User: A methionine on one helix of the target, a ferredoxin:thioredoxin reductase from the Asgard group, offers a greasy side chain beside an acidic loop. What does a nanobody need to bind there?

Target: MKEKTAEDVSKYVKQVADKRGWILHPNDDGTLDMLVDGLKDYYNRVGYFNCPCRDSYEDMKFDRDIMCPCDYAQPDIDEFGRCYCALFLDPDFDFKVEIEMIPERRPEEKW

Starting nanobody: EVQLVESGGGVVQPGGSLRLSCVASRITEIPLLMAWYRQTPGNQRDWLATILKKGLIAYADSVKGRFTVSRDNAKNTVYLQMNSLRPEDTALYYCRDSGNFYWGQGTLVTVSS

A model of the two together, with the target as the first chain:
């Protein structure tokens, strides 16, 4: 299995954002780099991209809804302007407006 | 109306240590992404460290090995342990919710002989 680099994963998340009409976290505080590293390390260990902010079963059968980009990203972006990890943002996100911490949209039975 | 409140700043001699705290209030859970910054007069805020709720951490090169970020999720608190302090570490230190882009009010650290 060919391991992915941080550059590979950065390209992947950029392609996801472009395809979905989203933007990435501005990386003004290393957040994007940290999330990219988390995705990379998980992929190289388990074999798929999973949400870096959620606990994983490490079994695609049970993680399908939280594979990155997750099933909850678009509804969270529509409602709050960002996904749960803040990796993906609404392109019109207003960084000057304080938003409340978003709740977990994943049904509890899947935690 | 989330509030981030920094504390623990003060005056310390070069080579000394301080531990800063950032408490998130008016919420039931600590924010997922918390960061520390500092600012000197006339300059932009400089990023220092970011910590994810699950324990992933990133540091700026300027503070690696001297500063340690940690979190206590039960207390809704993030810490910045600063060791081997130098006069150039003198600054107003801010915590930030990097997922929701809230800033704290800052706590002043002065490193002076």
């Amino acid at each position: 299995m060919k391991e992915k680099t941080a550059e590979d994963v950065s390209k992947y998340v950029k392609q996801v954002a472009d395809k979905r009409g989203w933007i990435l976290h501005p990386n003004d505080d290393g957040t994007l780099d940290m999330l990219v590293d988390g995705l990379k390390d998980y992929y190289n260990r388990v074999g798929y991209f999973n949400c870096p902010c959620r606990d994983s079963y490490e079994d695609m059968k049970f993680d399908r809804d939280i594979m990155c980009p997750c099933d909850y990203a678009q509804p969270d972006i529509d409602e709050f302007g960002r996904c749960y990890c803040a990796l993906f943002l609404d392109p019109d996100f207003d960084f000057k407006v304080e938003i409340e911490m978003i709740p977990e949209r994943r049904p509890e039975e899947k935690w | 109306e989330v509030q981030l409140v920094e504390s623990g700043g003060g005056v310390v001699q070069p080579g000394g240590s301080l531990r800063l705290s950032c408490v998130a209030s008016r919420i039931t859970e600590i924010p997922l992404l918390m960061a520390w910054y500092r600012q000197t007069p006339g300059n932009q805020r400089d990023w220092l460290a970011t910590i994810l709720k699950k324990g992933l951490i990133a540091y700026a090169d300027s503070v690696k090995g001297r500063f340690t970020v940690s979190r206590d999720n039960a207390k809704n608190t993030v810490y910045l342990q600063m060791n081997s302090l130098r006069p150039e570490d003198t600054a107003l230190y801010y915590c930030r919710d990097s997922g929701n882009f809230y800033w704290g009010q800052g706590t002043l650290v002065t490193v002076s002989s």

Expert: At the start, binder T50, L52 and L56 surround that methionine, target M34, while binder W47, T50 and S98 hydrogen-bond to target D29. All structures and binding outcomes here are computed predictions, not measurements. Numbering is sequential along each chain, without an antibody scheme. Mutations are always in the binder, and each variant is built on and compared with the reference, the best design so far.

User: In CDR1, L33 rests against target T31. Real talk, is L33I bad news for binding?

Expert: No, good news: predicted binding rises, and this becomes the reference. I33 still meets target T31, and binder L52 loses target C53, so the contacts don't explain the gain.

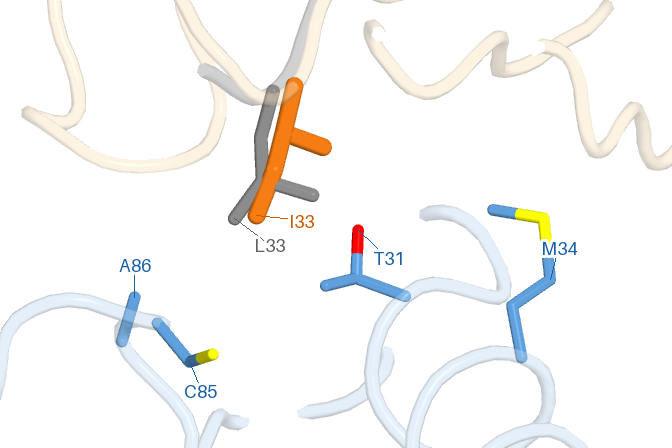
L33I, with the old side chain gray, the new one orange, and target T31, M34, C85 and A86 blue. Each close-up shows one of several predicted models, with close polar atoms joined by dashes; the description keeps to bonds found in a majority of the models.

User: In CDR2, L52 lies against target M34, which I57 only grazes. Does L52N with I57T give better affinity than the reference has?

Expert: Yes, better predicted affinity, and both are kept. N52 holds on to target M34 and hydrogen-bonds to the backbone of target P52. Binder K53 and K54 also gain polar contacts. An amide may suit this exposed backbone, though the two mutations aren't separated.

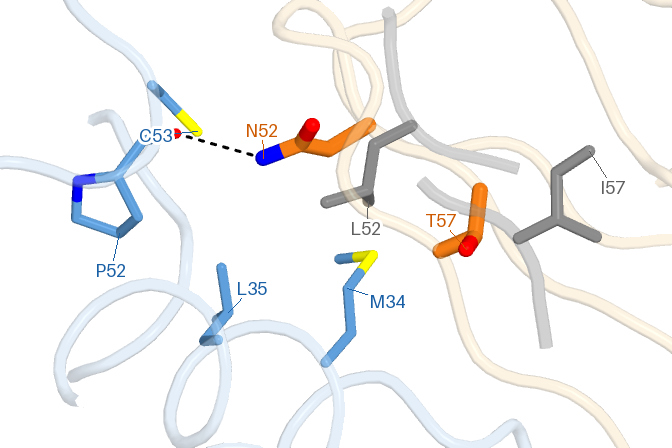
L52N and I57T beside target M34, L35, P52 and C53.

User: L32 skims target R82 and Y84, while CDR3's N100 and F101 touch target E98 and K96, respectively. Would I regret ordering L32G, N100Q and F101L together?

Expert: Probably; predicted binding gets far worse. L101 lies against target F95 and K96, but G32 and Q100 hardly reach the target. Lost packing and a floppier CDR1 could both contribute.

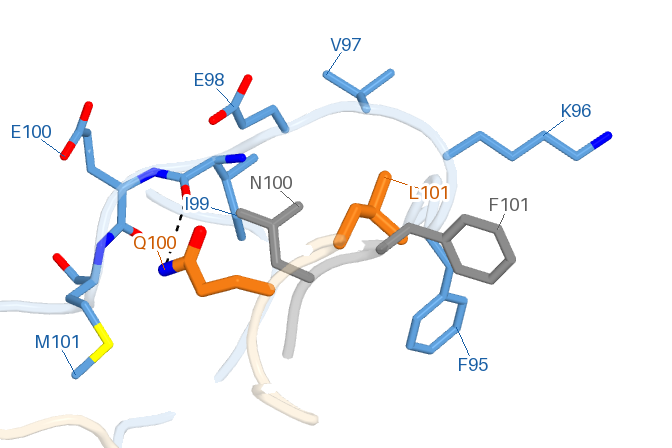
F101L and N100Q along target F95 through M101.

User: CDR3's G99 just brushes target I99, and F101 still meets target K96. Is G99L with F101N bad news?

Expert: No, modelled binding rises, making this the reference. L99 reaches target R82 and A86, binder L32 gains target C53, and N101 has no stable partner. Leucine plausibly fills space that glycine leaves empty, but the credit belongs to the pair.

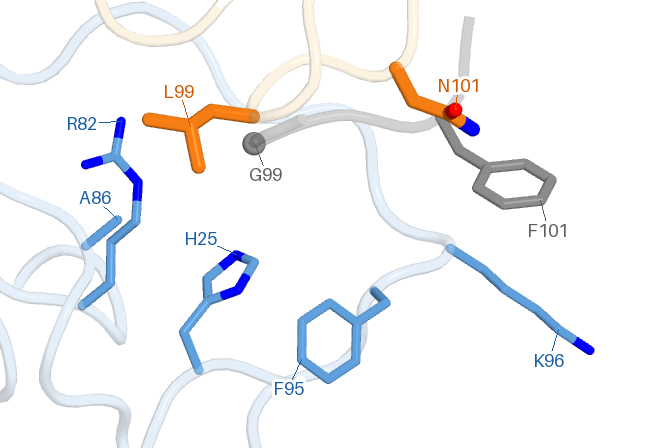
G99L and F101N with target H25, R82, A86, F95 and K96.

User: L32 now sits against target C53 and C85, and CDR2's A58 against target G30 and M34. Does L32Y with A58S improve affinity?

Expert: No, predicted affinity is poorer. S58 keeps target M34 and bonds to the backbone of target G30, but Y32 only skims target R82 and Y84. The ring may fit poorly beside the cysteines.

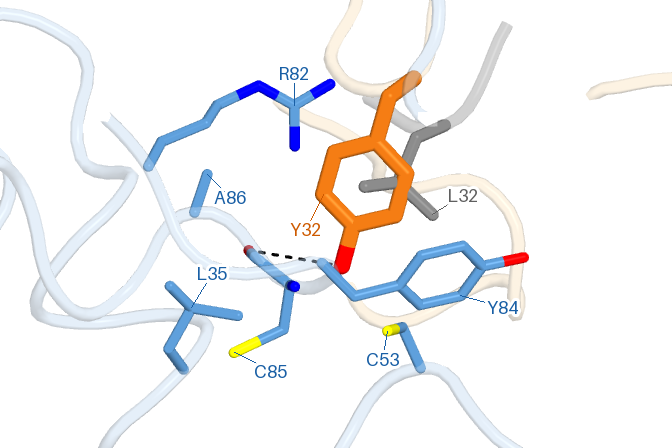
L32Y near target C53, R82, Y84 and C85.

User: Take L32Y with N52A and T57D instead. L32 touches those cysteines, N52 engages target M34 and P52, and T57 grazes target M34. Would I regret that order?

Expert: Probably; computed binding is far worse. The binder shifts, with Y32 against target L35, P52 and C53. A52 keeps target M34 but loses the hydrogen bond, and D57 stays peripheral. The missing bond and the bulky ring are both suspects.

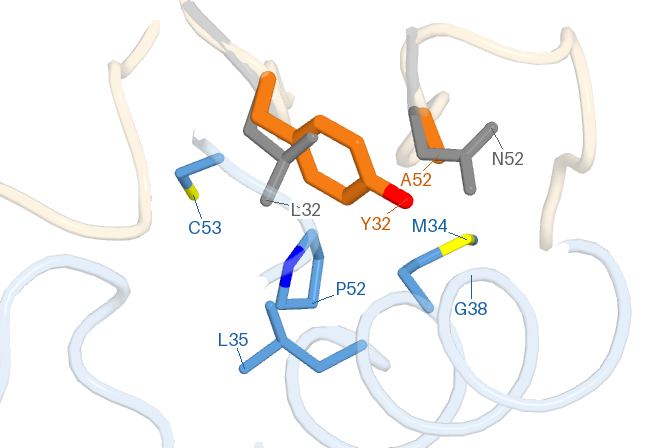
L32Y and N52A near target M34, L35, P52 and C53, with the old binder laid onto the new pose.

User: Near N52 and its bond to target P52, K54 contacts target C53 and R54, and L56 covers target M34, G38 and P52. Are N52P, K54T and L56V bad news?

Expert: Yes, predicted binding suffers badly, and the binder shifts. The new proline touches target M34 but cannot donate a hydrogen bond, T54 has no lasting contact, and V56 scarcely reaches target M34. CDR2 seems to lose several holds at once.

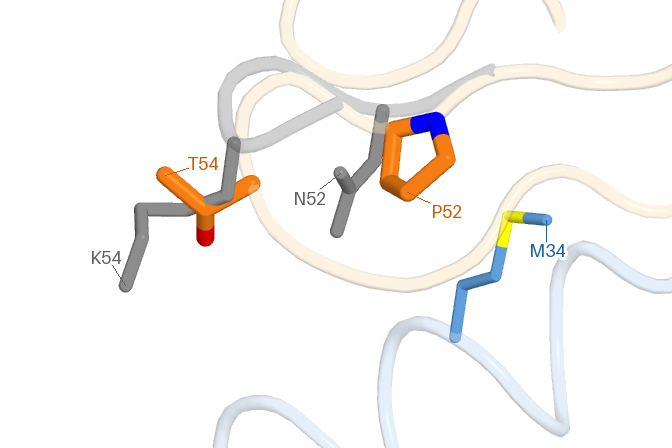
N52P and K54T with target M34, the old binder overlaid on the new pose.

User: L32 still meets the target cysteines, and N100 lightly brushes target I99, E100 and M101. Does L32Y with N100H beat the reference on affinity?

Expert: No, expected affinity is poorer. Y32 contacts target Y84 and M101, H100 contacts target I99 and M101, and each bonds to the target backbone. Those additions may not repay leaving the cysteines or enlarging position 100.

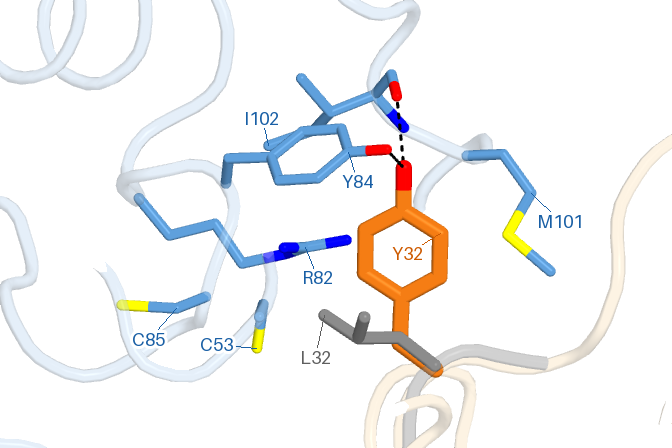
L32Y among target C53, Y84, C85, M101 and I102.

User: CDR1's T28 has no regular partner, K53 hydrogen-bonds to target Y84, and N100 remains loosely engaged. Would I regret T28P, K53S and N100S?

Expert: No, they improve predicted binding, and all three carry forward. S53 bonds to the backbone of target C53, S100 settles against target I99, and P28 stays free. Binder L4 also gains target I99, so a smaller residue at 100 may allow a closer approach.

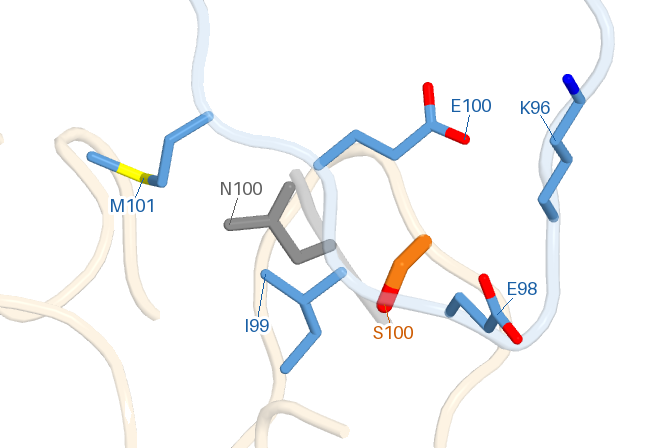
N100S beside target K96, E98, I99, E100 and M101.

User: With S100 against target I99, is the lone reversal S100N bad news?

Expert: Yes, modelled binding suffers. N100 still touches target I99, but binder L4, P31 and I33 lose contacts, even as others gain some. This isolates a benefit of serine, probably through how it lets the surrounding interface settle.

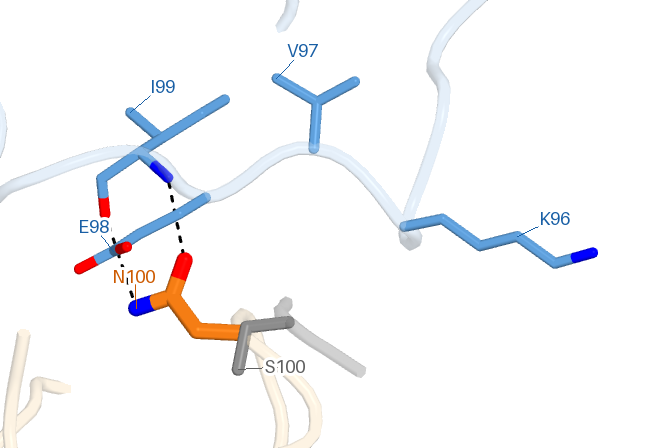
S100N beside target K96, V97, E98 and I99.

User: L56 covers target M34 and G38, while T57 grazes that methionine. Does L56D with T57V give better affinity?

Expert: No, far poorer predicted affinity. Both new residues only brush target M34. The likely cost is replacing leucine's nonpolar cover of the helix with a short, charged group that prefers water, although V57 could contribute.

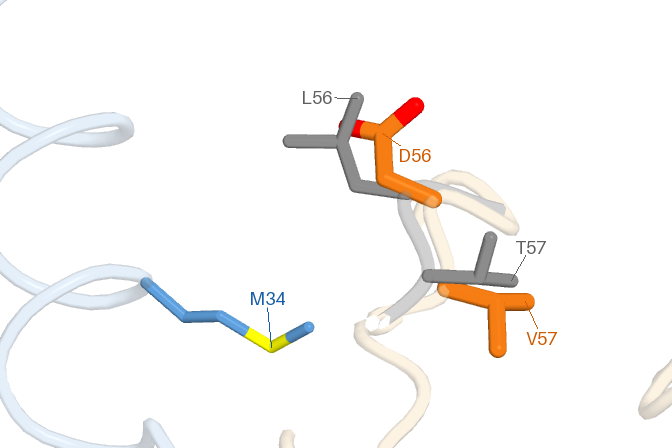
L56D and T57V at target M34, with the old binder laid onto the new pose.

User: In the current reference, L32 leans on target Y84. Is L32M something I'd regret ordering?

Expert: No, it improves computed binding and becomes the reference. M32 spans target C53 and Y84, while binder Q3 and Y102 gain target V97. Methionine's flexible, unbranched chain seems able to reach both neighbours without a ring's bulk.

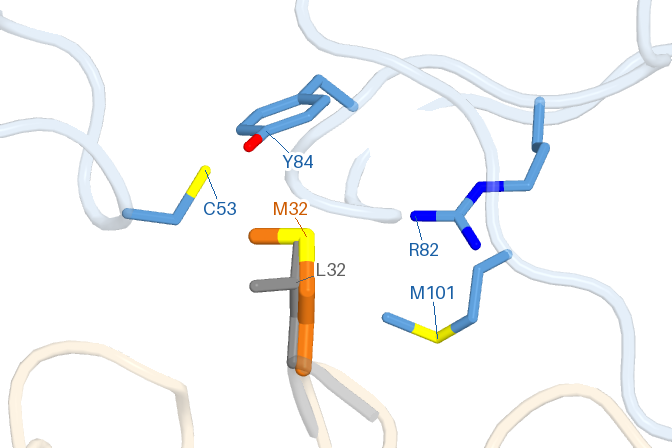
L32M with target C53, R82, Y84 and M101.

User: M32 bridges those two residues, and K54 lies along target C53 and R54, bonding to the latter's backbone. Is M32I with K54G bad news?

Expert: Yes, predicted binding suffers. I32 keeps both partners, but G54 merely skims target P52, and binder Q3 loses its hold on target V97 through I99. Removing the side chain at 54 is a plausible cause, though branching at 32 may matter too.

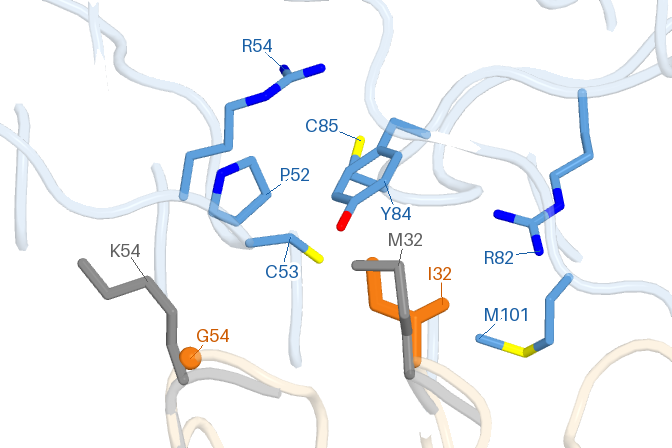
M32I and K54G near target P52, C53, R54 and Y84.

User: CDR1's E29 touches target M101, and L99 now nestles among target R82, A86, L89, F93 and F95. Does E29L with L99W raise affinity?

Expert: No, modelled affinity is far poorer. W99 retains only target R82 and A86, L29 hardly meets target M101, and binder Q3 loses its hold. Tryptophan may be too large for the hydrophobic recess that leucine occupies.

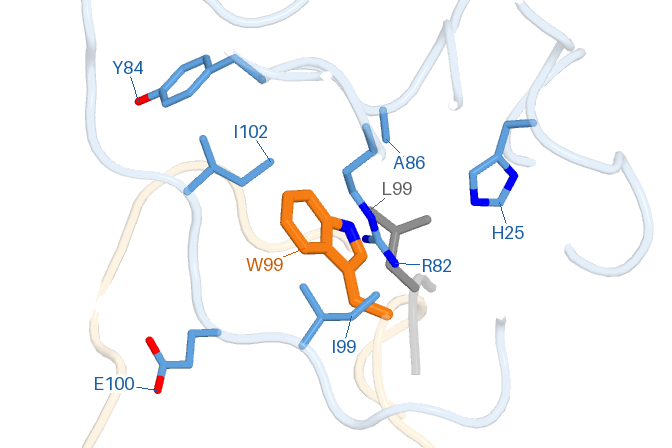
L99W near target H25, R82, Y84 and A86.

User: CDR3's S98 hydrogen-bonds to target H25, D29 and T31, and E29 still touches target M101. Would I regret E29R with S98K?

Expert: Probably; predicted binding gets far worse. K98 forms salt bridges with target D28 and D29, and R29 bonds to the backbone of target I102. However, the bond to target T31 disappears, as do binder Q3's contacts. Charge pairing may not compensate for crowding a site that fits serine.

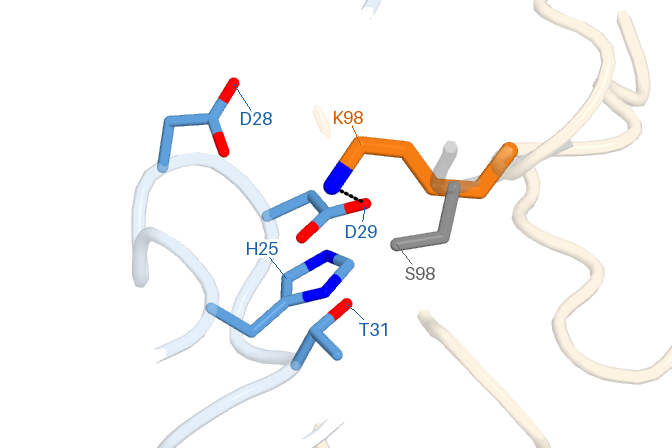
S98K among target H25, D28, D29 and T31.

User: A58 meets target G30 and M34, S98 has those same hydrogen bonds, and S100 rests on target I99. Real talk, are A58Y, S98K and S100L bad news?

Expert: Yes, expected binding suffers greatly. Y58 lies along target D33, M34 and D37, K98 again pairs with the acidic loop, and L100 makes only glancing contacts. All three enlarge small residues, so crowding is plausible, but none can be blamed alone.

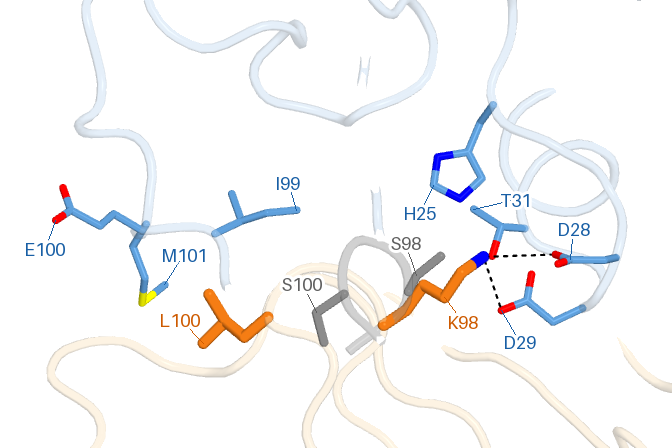
S98K and S100L with target H25, D28, D29, T31 and I99.

User: K54 contacts target C53 and bonds to the backbone of target R54. Does K54N alone give better affinity?

Expert: No, about equal predicted affinity, so the reference stays. N54 preserves both interactions and adds a bond to the backbone of target P52. This suggests that reaching the backbone matters more here than positive charge.

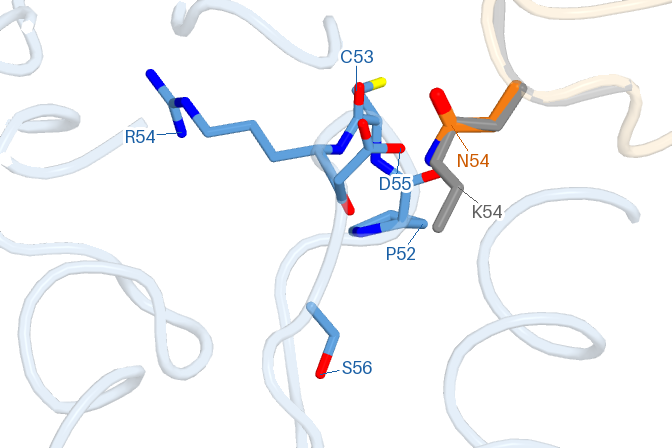
K54N along target P52, C53, R54 and D55.

User: Back at S100, which rests on target I99, would I regret ordering S100R?

Expert: Probably; computed binding gets far worse. R100 bonds to the backbone of target I99 but no longer packs against that residue, and binder Q3 loses target V97 through I99. The long side chain likely disturbs how this stretch lies against the nanobody.

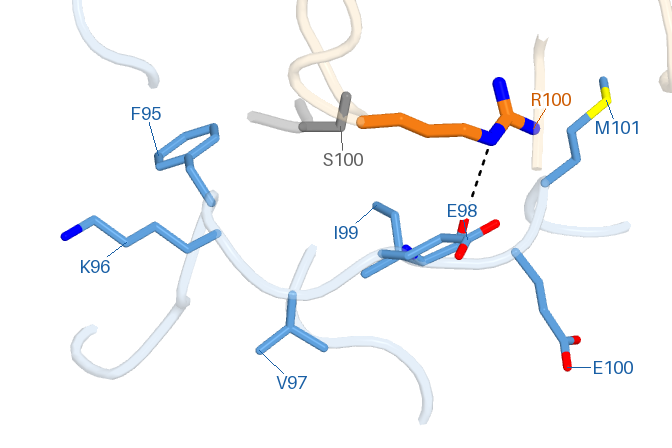
S100R along target F95 through M101.

User: S53 now only grazes target C53. Is S53I bad news?

Expert: No, it's neutral news for predicted binding, and the reference stays. I53 presses against target C53, while binder K54 loses its bond to the backbone of target R54. The gain and loss may cancel.

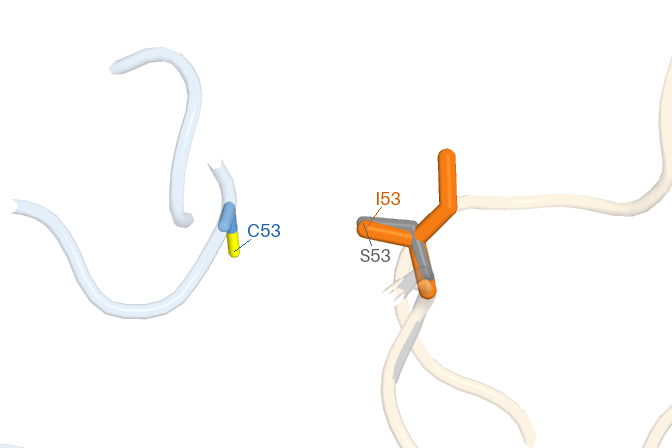
S53I beside target C53.

User: Which design comes out best overall?

Expert: The one carrying T28P, L32M, L33I, L52N, K53S, I57T, G99L, N100S and F101N. It is predicted to bind far better than the start, with a confidently modelled interface.

Final nanobody: EVQLVESGGGVVQPGGSLRLSCVASRIPEIPMIMAWYRQTPGNQRDWLATINSKGLTAYADSVKGRFTVSRDNAKNTVYLQMNSLRPEDTALYYCRDSLSNYWGQGTLVTVSS

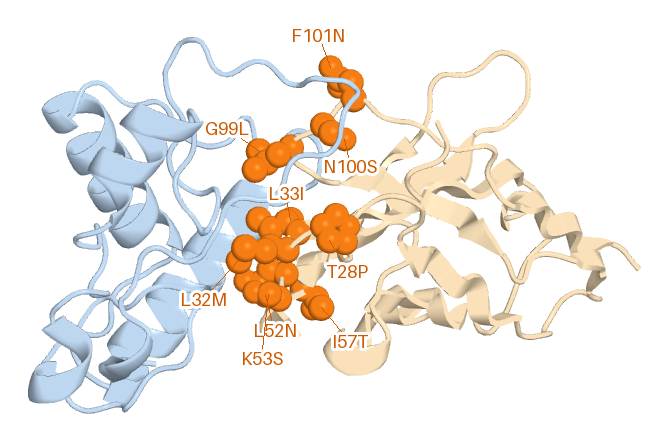
The final complex, with the target pale blue, the binder pale orange, and side chains that differ from the start as orange spheres.

User: So what does this target want from a binder?

Expert: The predictions favor medium-sized nonpolar side chains on its greasy patches: binder M32 across target C53 and Y84, binder I33 and L56 around target M34, and binder L99 among target A86, L89, F93 and F95.

They favor compact, neutral hydrogen-bonding groups nearby: binder N52 at the backbone of target P52, and binder S98 among target H25, D29 and T31, with binder W47 and T50 holding the backbone of target D29. Binder position 54 accepts lysine or asparagine, and 53 accepts serine or isoleucine. Serine is favored at 100, where target I99 also lies against the binder's framework residues Q3 and L4.

They argue most directly against asparagine and especially arginine at binder position 100. Variants with tyrosine at 32, lysine at 98, tryptophan at 99, or aspartate or valine at 56 also fare poorly, though always alongside other mutations. Avoid adding bulk just to gain a salt bridge or hydrogen bond, since predicted binding can fall even when that bond forms.